# Tuning a minibinder against a Dyadobacter RES domain protein

The starting design is a 69-residue minibinder that sits against a RES domain-containing protein from Dyadobacter. Its N-terminal loop lies along target Leu49 to Lys54, its first helix faces target Phe140 to Leu146, and its second passes target Ser42 and Glu117.

Target: MELFRISRVEYQDDLTGIGAFRHGGRWNSPGHHMLYTASHRSLAMLEVLVHLNKSVPPPEYVIVVLYVPDSMATSTVPYMIQDWQGEQQWTKDMGDEWAKGKTSLLCRVPSIIVKSEYNFLINPAHENASSIQVVGKEPFEFDLRLFTSPLKK

Starting binder: MKLEDFFPEEFRGGAETPEEALFYLALSILRVAPNIEEEAKNFYRLFVELGMPEETARAYIEELREELQ

Here is the predicted structure of the unmutated complex.
């Protein structure tokens, strides 16, 4: 299957999950390598947008298209608690436990943004992590109309 | 999350509405996507999920196709 990650151009080759290791993420505490991907380019775009500094023009981005063999095991979150979107420690604990267990290369997690869609966590420390292939890099820029006022001052 | 959460007034740039801002965002991806029709279907679902009325979503998807000619 194909998975999508949007990153700044300078980080387009990073498959180590070092950013998540340093800073944590929704599904991991600092100290765990984790690569965050989306099931669609559209979802990946919204994931970037929620973290964008809206006060400055955005940098150049790349859609990194990853291929993961369909034979790779994919875990799911075993249960969902009520209002899990606001329970950040719970989501971090679930991702941390999965990553430490190394039972699968992928974990399918629900999207907080689009309820009918999923994000996929990739464990770079899993023995099958070398099976992930970069099959596309699609450089793009945000449409300038998102950052250009129609009214001149 | 709803459409207004992504496009508060200060983040709309040249867009007058959150819907128009989302349309410009979708254009950014569709210009580089290898399969425009597949990505348009993905964006249609996303538009509706974020609260865009279906008739409005269809009109924007049609405008995306026209602009990408």
């Amino acid at each position: 299957m194909e998975l999508f990650r949007i990153s700044r151009v300078e980080y387009q080759d990073d498959l180590t999950g070092i950013g998540a290791f340093r800073h944590g993420g929704r599904w991991n505490s600092p100290g765990h390598h984790m690569l965050y991907t989306a099931s669609h380019r559209s979802l990946a775009m919204l994931e970037v947008l929620v973290h964008l500094n809206k006060s400055v023009p955005p940098p150049e981005y790349v859609i990194v298209v990853l291929y993961v063999p369909d034979s790779m095991a994919t875990s799911t979150v075993p249960y969902m608690i009520q209002d899990w979107q606001g329970e950040q420690q719970w989501t971090k604990d679930m991702g941390d436990e999965w990553a430490k267990g190394k039972t699968s290369l992928l974990c399918r997690v629900p999207s907080i943004i689009v309820k009918s869609e999923y994000n996929f966590l990739i464990n770079p420390a899993h023995e099958n992590a070398s099976s992930i292939q970069v099959v596309g890099k699609e450089p793009f820029e945000f449409d300038l109309r998102l950052f250009t006022s129609p009214l001149k001052k | 999350m709803k459409l207004e959460d992504f496009f508060p007034e200060e983040f709309r740039g040249g867009a007058e509405t959150p819907e128009e801002a989302l349309f410009y965002l979708a254009l950014s991806i569709l210009r580089v996507a290898p399969n425009i029709e597949e990505e348009a279907k993905n964006f249609y679902r996303l538009f509706v999920e974020l609260g865009m009325p279906e008739e409005t979503a269809r009109a924007y998807i049609e405008e995306l196709r026209e602009e990408l000619q």

All structures and binding effects here are computed, not measured. Each round edits the parent, the best binder so far. Residues belong to the binder unless assigned to the target.

## The first helix and the loop before it

Round 1 makes Tyr24→Lys + Arg31→Gln + Phe43→His. Tyr24 rests against target Asp143, Arg145 and Leu146, Arg31 forms a salt bridge with that aspartate, and Phe43 touches target Ser42. Predicted affinity decreases. His43 keeps its contact, but Lys24 and Gln31 find no lasting partners, so the lost ring packing and charge pairing are the likely causes.

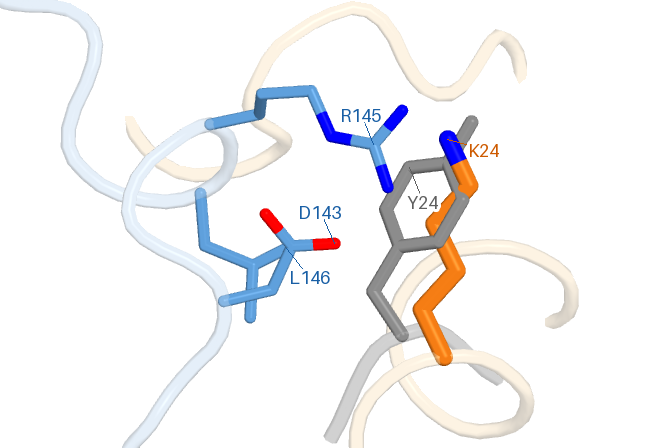
Tyr24→Lys beside target Asp143, Arg145 and Leu146, with the old side chain gray, the new one orange and target residues blue. Here and below, any dashes link polar atoms that lie close in one sampled model; a bond that most other predictions lack is treated as absent in the text.

Round 2 tries Phe11→Asp + Ser28→Met. Phe11 lies against target Lys54, while Ser28 touches target Phe142 and hydrogen-bonds to the target's Asp143 backbone. The result is lower predicted affinity. Methionine still packs but cannot replace the hydroxyl's bond, and Arg31's salt bridge also disappears, suggesting that bulk disturbs this polar cluster.

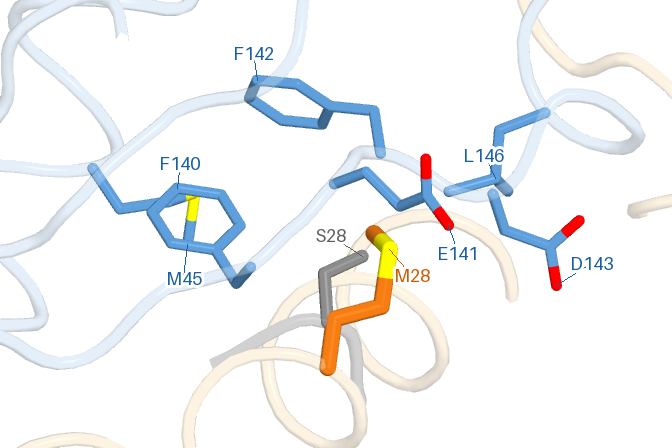
Ser28→Met near target Phe140, Phe142 and Asp143.

Round 3 pairs Phe6→Trp + Ala21→Met. Phe6 contacts target Leu49, Val50 and Ile113, and Ala21 grazes target Leu146. Predicted affinity is essentially unchanged, and the parent stays. Trp6 shifts to target Ile112 and Ile113, and Met21 reaches target Leu49 and Leu146. Phe11 and Leu25 each lose a contact, perhaps offsetting the gains.

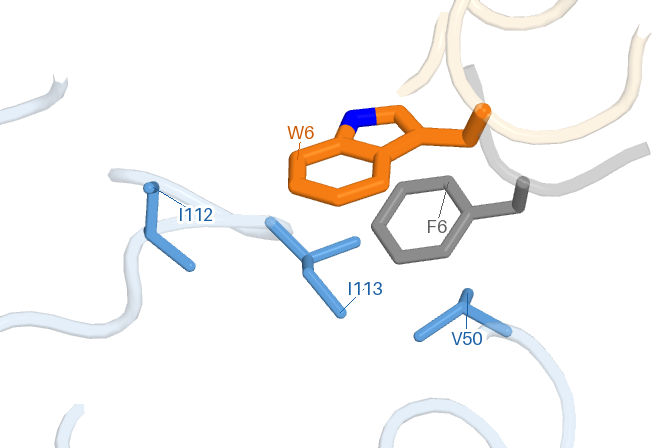
Phe6→Trp near target Val50, Ile112 and Ile113, with the old binder overlaid on the new pose.

Round 4 combines Leu3→Ile + Gly14→Glu + Glu38→Lys. Of these positions, only Gly14 engages the target, through backbone hydrogen bonds to its Arg145 and Thr148. Predicted affinity increases, and this becomes the parent. Glu14 keeps the bond to target Arg145 and adds packing against it, while Phe7 gains target Leu146. Glutamate plausibly suits this basic neighborhood, though its contribution is not isolated.

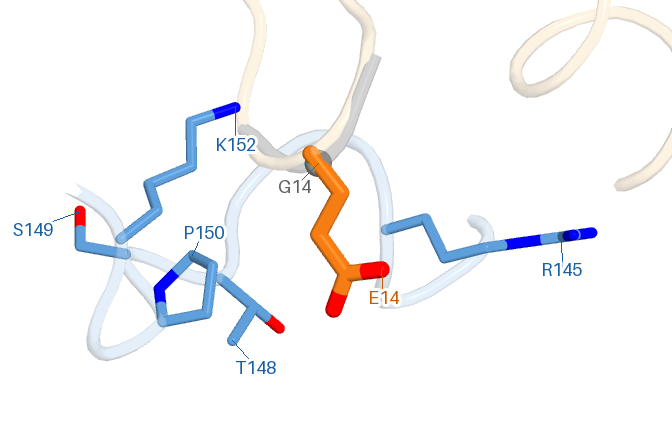
Gly14→Glu near target Arg145, Thr148 and Lys152.

## Around the target's Ser42 helix

Round 5 introduces Arg12→His + Phe43→Asp. Arg12 only brushes target Arg145 and Leu146, and Phe43 covers target Ser42. Predicted affinity is lower. Asp43 hydrogen-bonds to that serine, but burying a charge may cost more than the bond returns. Beside His12, Gly13 also loses its backbone bond to target Leu146.

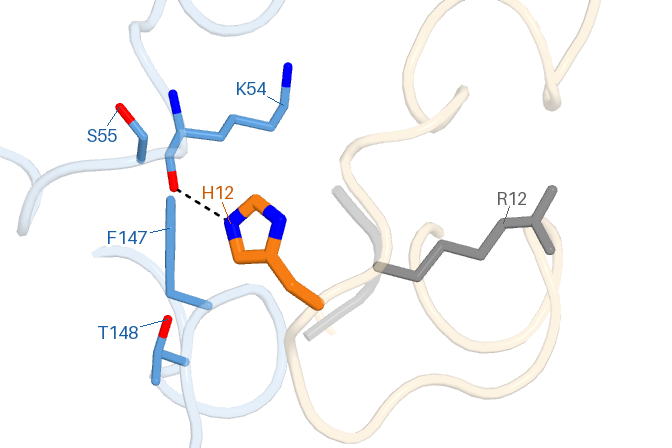
Arg12→His near target Lys54 and Phe147, with the old binder overlaid on the new pose.

Round 6 makes Tyr24→Ser + Val32→Ala + Leu46→Trp. Tyr24 holds its original contacts, Val32 meets target Phe140, and Leu46 sits against target Ser42, Leu46 and Val114. Predicted affinity decreases sharply. No reliable binding pose emerges, so there are no contacts to interpret. Shrinking two packing residues while enlarging a third may spoil the fit.

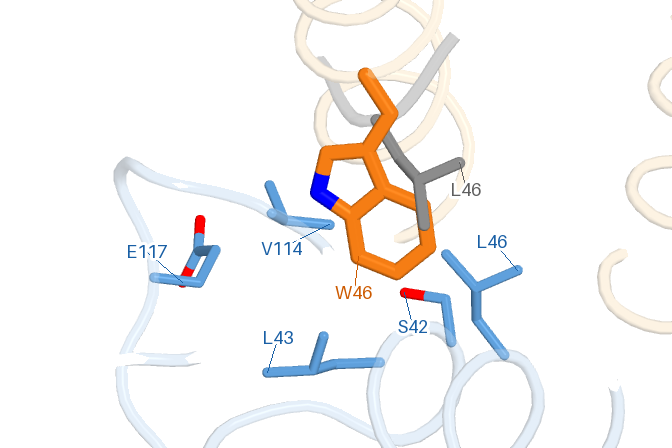
Leu46→Trp near target Ser42, Leu46 and Val114.

Round 7 tests Phe7→Leu + Arg45→Ala. Phe7 spans target Leu49 and Leu146, and Arg45 pairs with target Glu117. Predicted affinity is much lower. Leu7 makes only glancing contact and Ala45 loses the salt bridge. Either loss could account for the result.

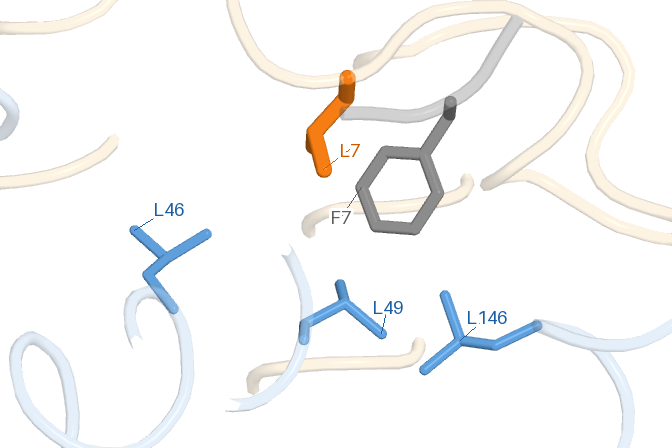
Phe7→Leu near target Leu46, Leu49 and Leu146.

Round 8 brings Leu22→Met + Ile29→Ser. Leu22 skims target Leu46, while Ile29 packs against target Arg41, Met45, Ile63 and Phe140. Predicted affinity is higher, so both edits carry forward. Ser29 retains only target Met45, but Leu25 reaches target Leu46 and Asn42 hydrogen-bonds to target Ser42. The smaller residue may let the helices settle differently, although the contacts do not clearly explain the gain.

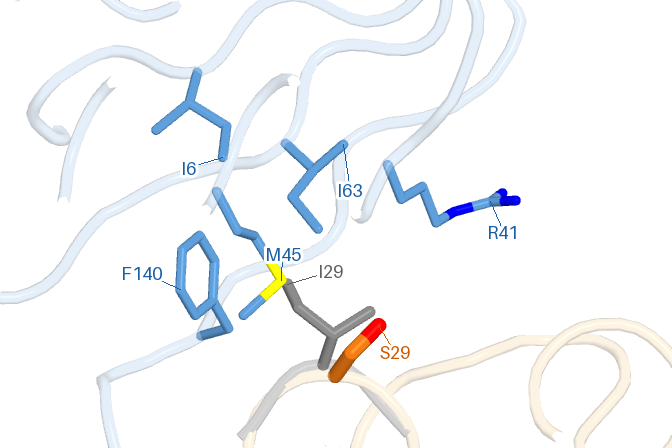
Ile29→Ser near target Arg41, Met45, Ile63 and Phe140.

## The target's Asp143 loop and the flanking surfaces

Round 9 applies Phe11→Glu + Ser28→Asp, replacing the ring against target Lys54 and the hydroxyl bonded to the target's Asp143 backbone. A large decrease in predicted affinity follows. Glu11 forms a salt bridge with the lysine, and Asp28 keeps the backbone bond. However, Asp28 also puts a negative charge beside target Asp143, a probable source of repulsion.

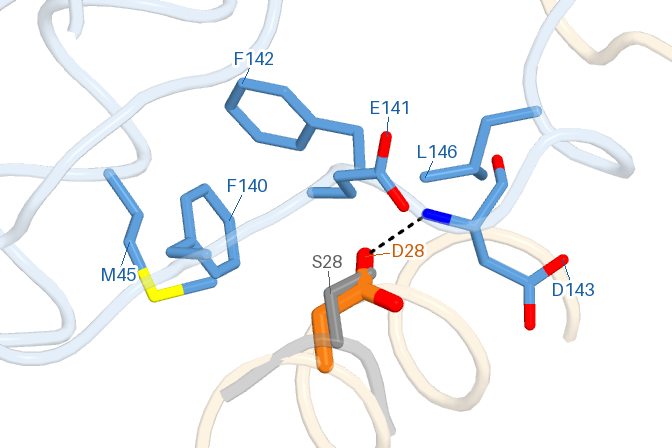
Ser28→Asp near target Phe140, Phe142 and Asp143.

Round 10 makes Leu27→Val + Glu39→Leu. Leu27 lies at the fringe of target Asp143 and Arg145, and Glu39 leans on target Arg41. Predicted affinity decreases steeply. Val27 remains peripheral, Leu39 loses the arginine, and Asn42's hydrogen bond vanishes. Leucine may be a poor neighbor for that positive charge, and valine is less favorable in helices.

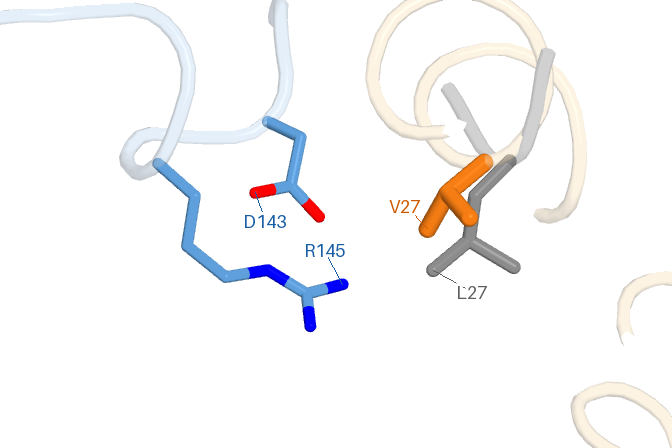
Leu27→Val near target Asp143 and Arg145.

Round 11 tries Met1→Ile + Met22→Ile. In the parent, Met1 rests on target Ile113 and Met22 just reaches target Leu46. Predicted affinity is far lower. Both isoleucines make little or no contact, and Phe6, Phe7 and Phe11 each lose a partner. The shorter, branched side chains may unsettle the whole N-terminal loop.

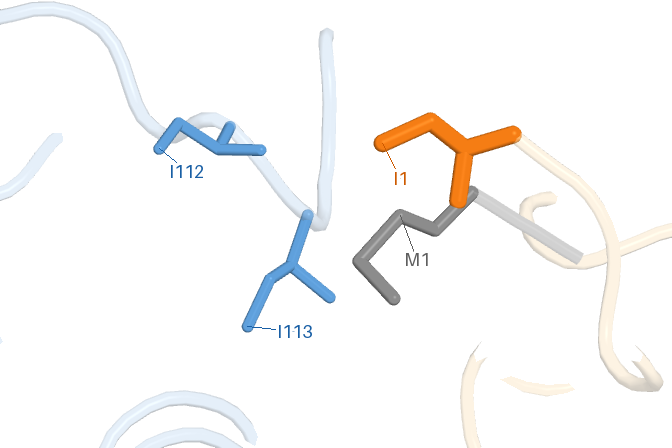
Met1→Ile near target Ile112 and Ile113.

Round 12 combines Tyr24→Asn + Leu46→Phe. Tyr24 still lies over target Asp143, Arg145 and Leu146, while Leu46 now touches only target Val114. Predicted affinity decreases greatly. Phe46 reaches more of the target, but Asn24 hardly engages and Glu14 loses target Arg145. The tyrosine may help support the neighboring loop.

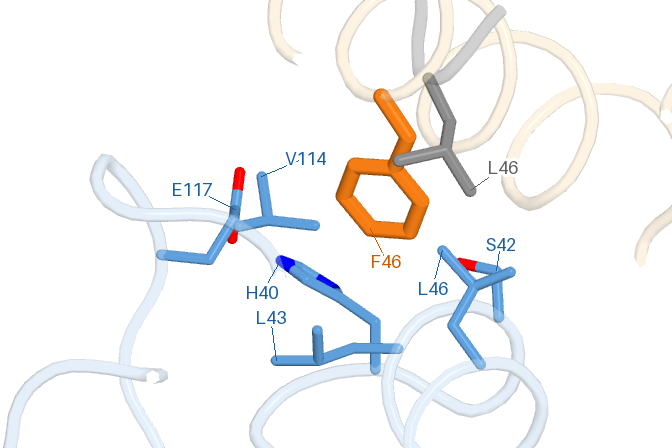
Leu46→Phe near target Ser42, Leu43, Val114 and Glu117.

Round 13 makes Ala15→Gly + Arg31→Ser. Ala15 grazes target Arg145, and Arg31 pairs with target Asp143. Predicted affinity is much lower, and the complex has no dependable pose. The missing salt bridge and a more flexible loop are both possible causes.

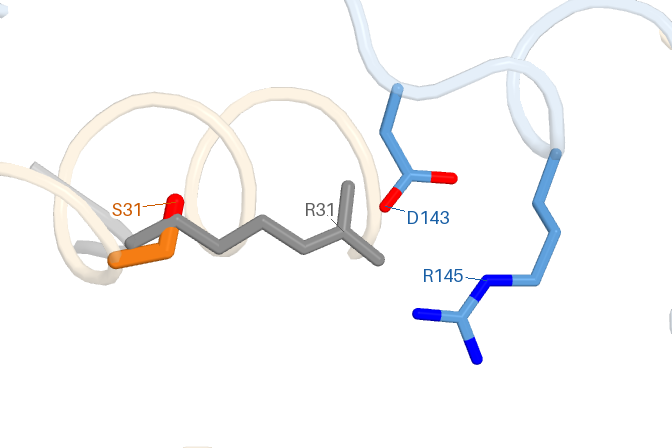
Arg31→Ser near target Asp143 and Arg145.

Round 14 introduces Arg12→Phe + Arg31→Glu + Val32→Asp. Arg12 is marginal to the interface, Arg31 bridges to target Asp143, and Val32 packs against target Phe140. Predicted affinity decreases. Phe12 stays marginal, and neither new acid makes a lasting contact. Carboxylates probably suit neither the target's aspartate nor its aromatic ring.

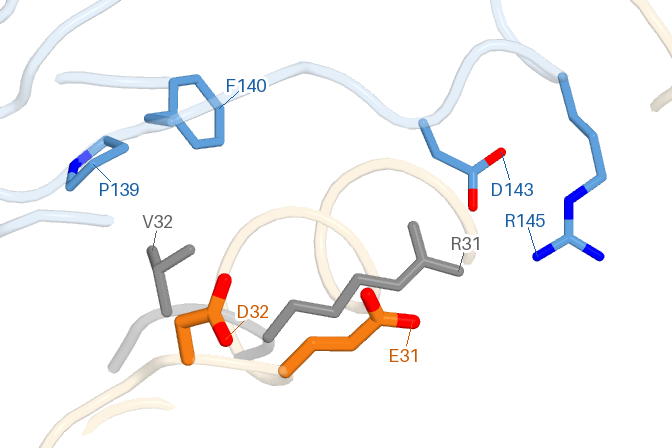
Val32→Asp and Arg31→Glu near target Phe140, Asp143 and Arg145.

## The target's Ile112 to Glu117 loop

Round 15 pairs Phe6→Ile + Ile36→Val. Phe6 now touches target Leu46, Val50 and Ile113 and makes a backbone hydrogen bond to target Lys54, whereas Ile36 has no stable target partner. Predicted affinity increases, giving a new parent. Ile6 keeps only target Ile113, but Met1 gains a backbone bond to that residue and packs against target Ile112. The smaller side chain may leave room for the N-terminus to dock.

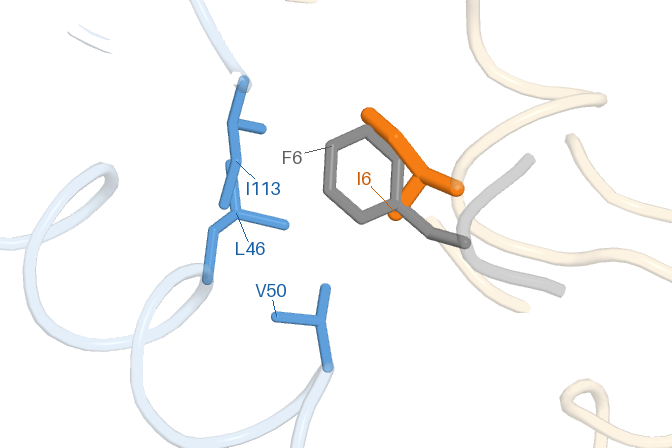
Phe6→Ile near target Leu46, Val50 and Ile113.

Round 16 tests Leu46→Tyr + Glu49→Met. Leu46 meets target Val114, and Glu49 hydrogen-bonds to the backbone and side chain of target Ser116. Predicted affinity is far lower. Tyr46 bonds to target Ser42 and Glu117, but Met49 cannot replace the glutamate's bonds, and Met1 and Asn42 lose theirs. The ring may crowd this site despite its extra contacts.

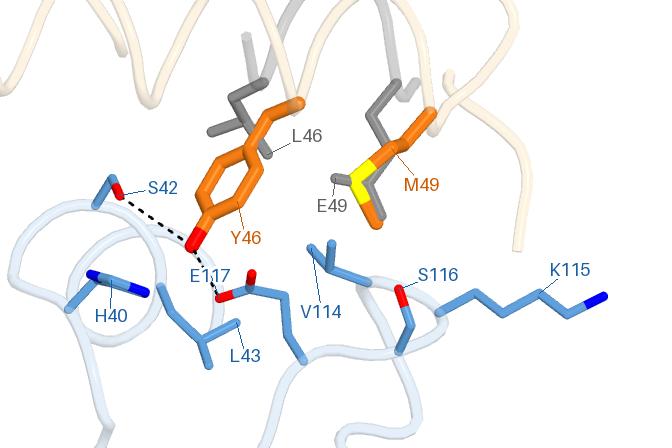
Leu46→Tyr and Glu49→Met near target Ser42, Val114, Ser116 and Glu117.

## What the target asks of a binder

The best design is the parent from round 15, with much higher predicted affinity than the start and a confidently modelled interface. It carries Leu3→Ile + Phe6→Ile + Gly14→Glu + Leu22→Met + Ile29→Ser + Ile36→Val + Glu38→Lys.

Its sequence: MKIEDIFPEEFRGEAETPEEAMFYLALSSLRVAPNVEKEAKNFYRLFVELGMPEETARAYIEELREELQ

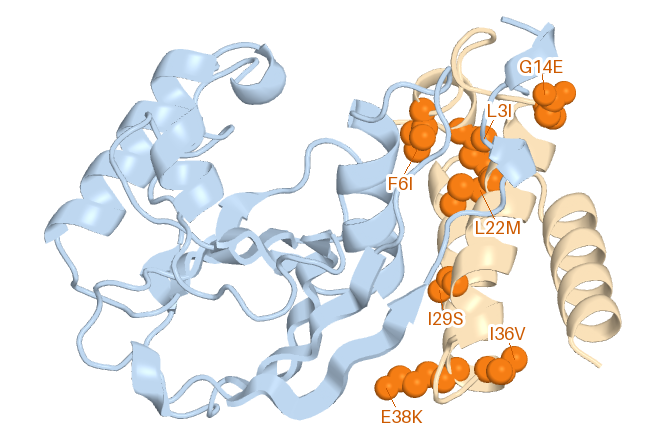
The final complex, with the target pale blue, the binder pale orange and side chains changed from the start as orange spheres.

Every round changes several residues, so individual preferences remain inferences. The predictions favor aromatic Phe7 and Tyr24 around target Leu146, nonpolar Leu25 and Val32 against target Phe142 and Phe140, and Phe11 and Phe43 over target Lys54 and Ser42. They also favor Met1 and a compact Ile6 beside target Ile113, and small serines at positions 28 and 29.

Among charged residues, they favor Arg31 facing target Asp143, Arg45 facing target Glu117, Glu49 bonding to target Ser116, and Glu14 near target Arg145 and Lys152.

They disfavor acids close to target Asp143, bulk at position 28, and an aromatic ring in place of the binder's Leu46. Above all, they favor preserving the neighboring hydrogen bonds and packing over adding contacts to any one side chain.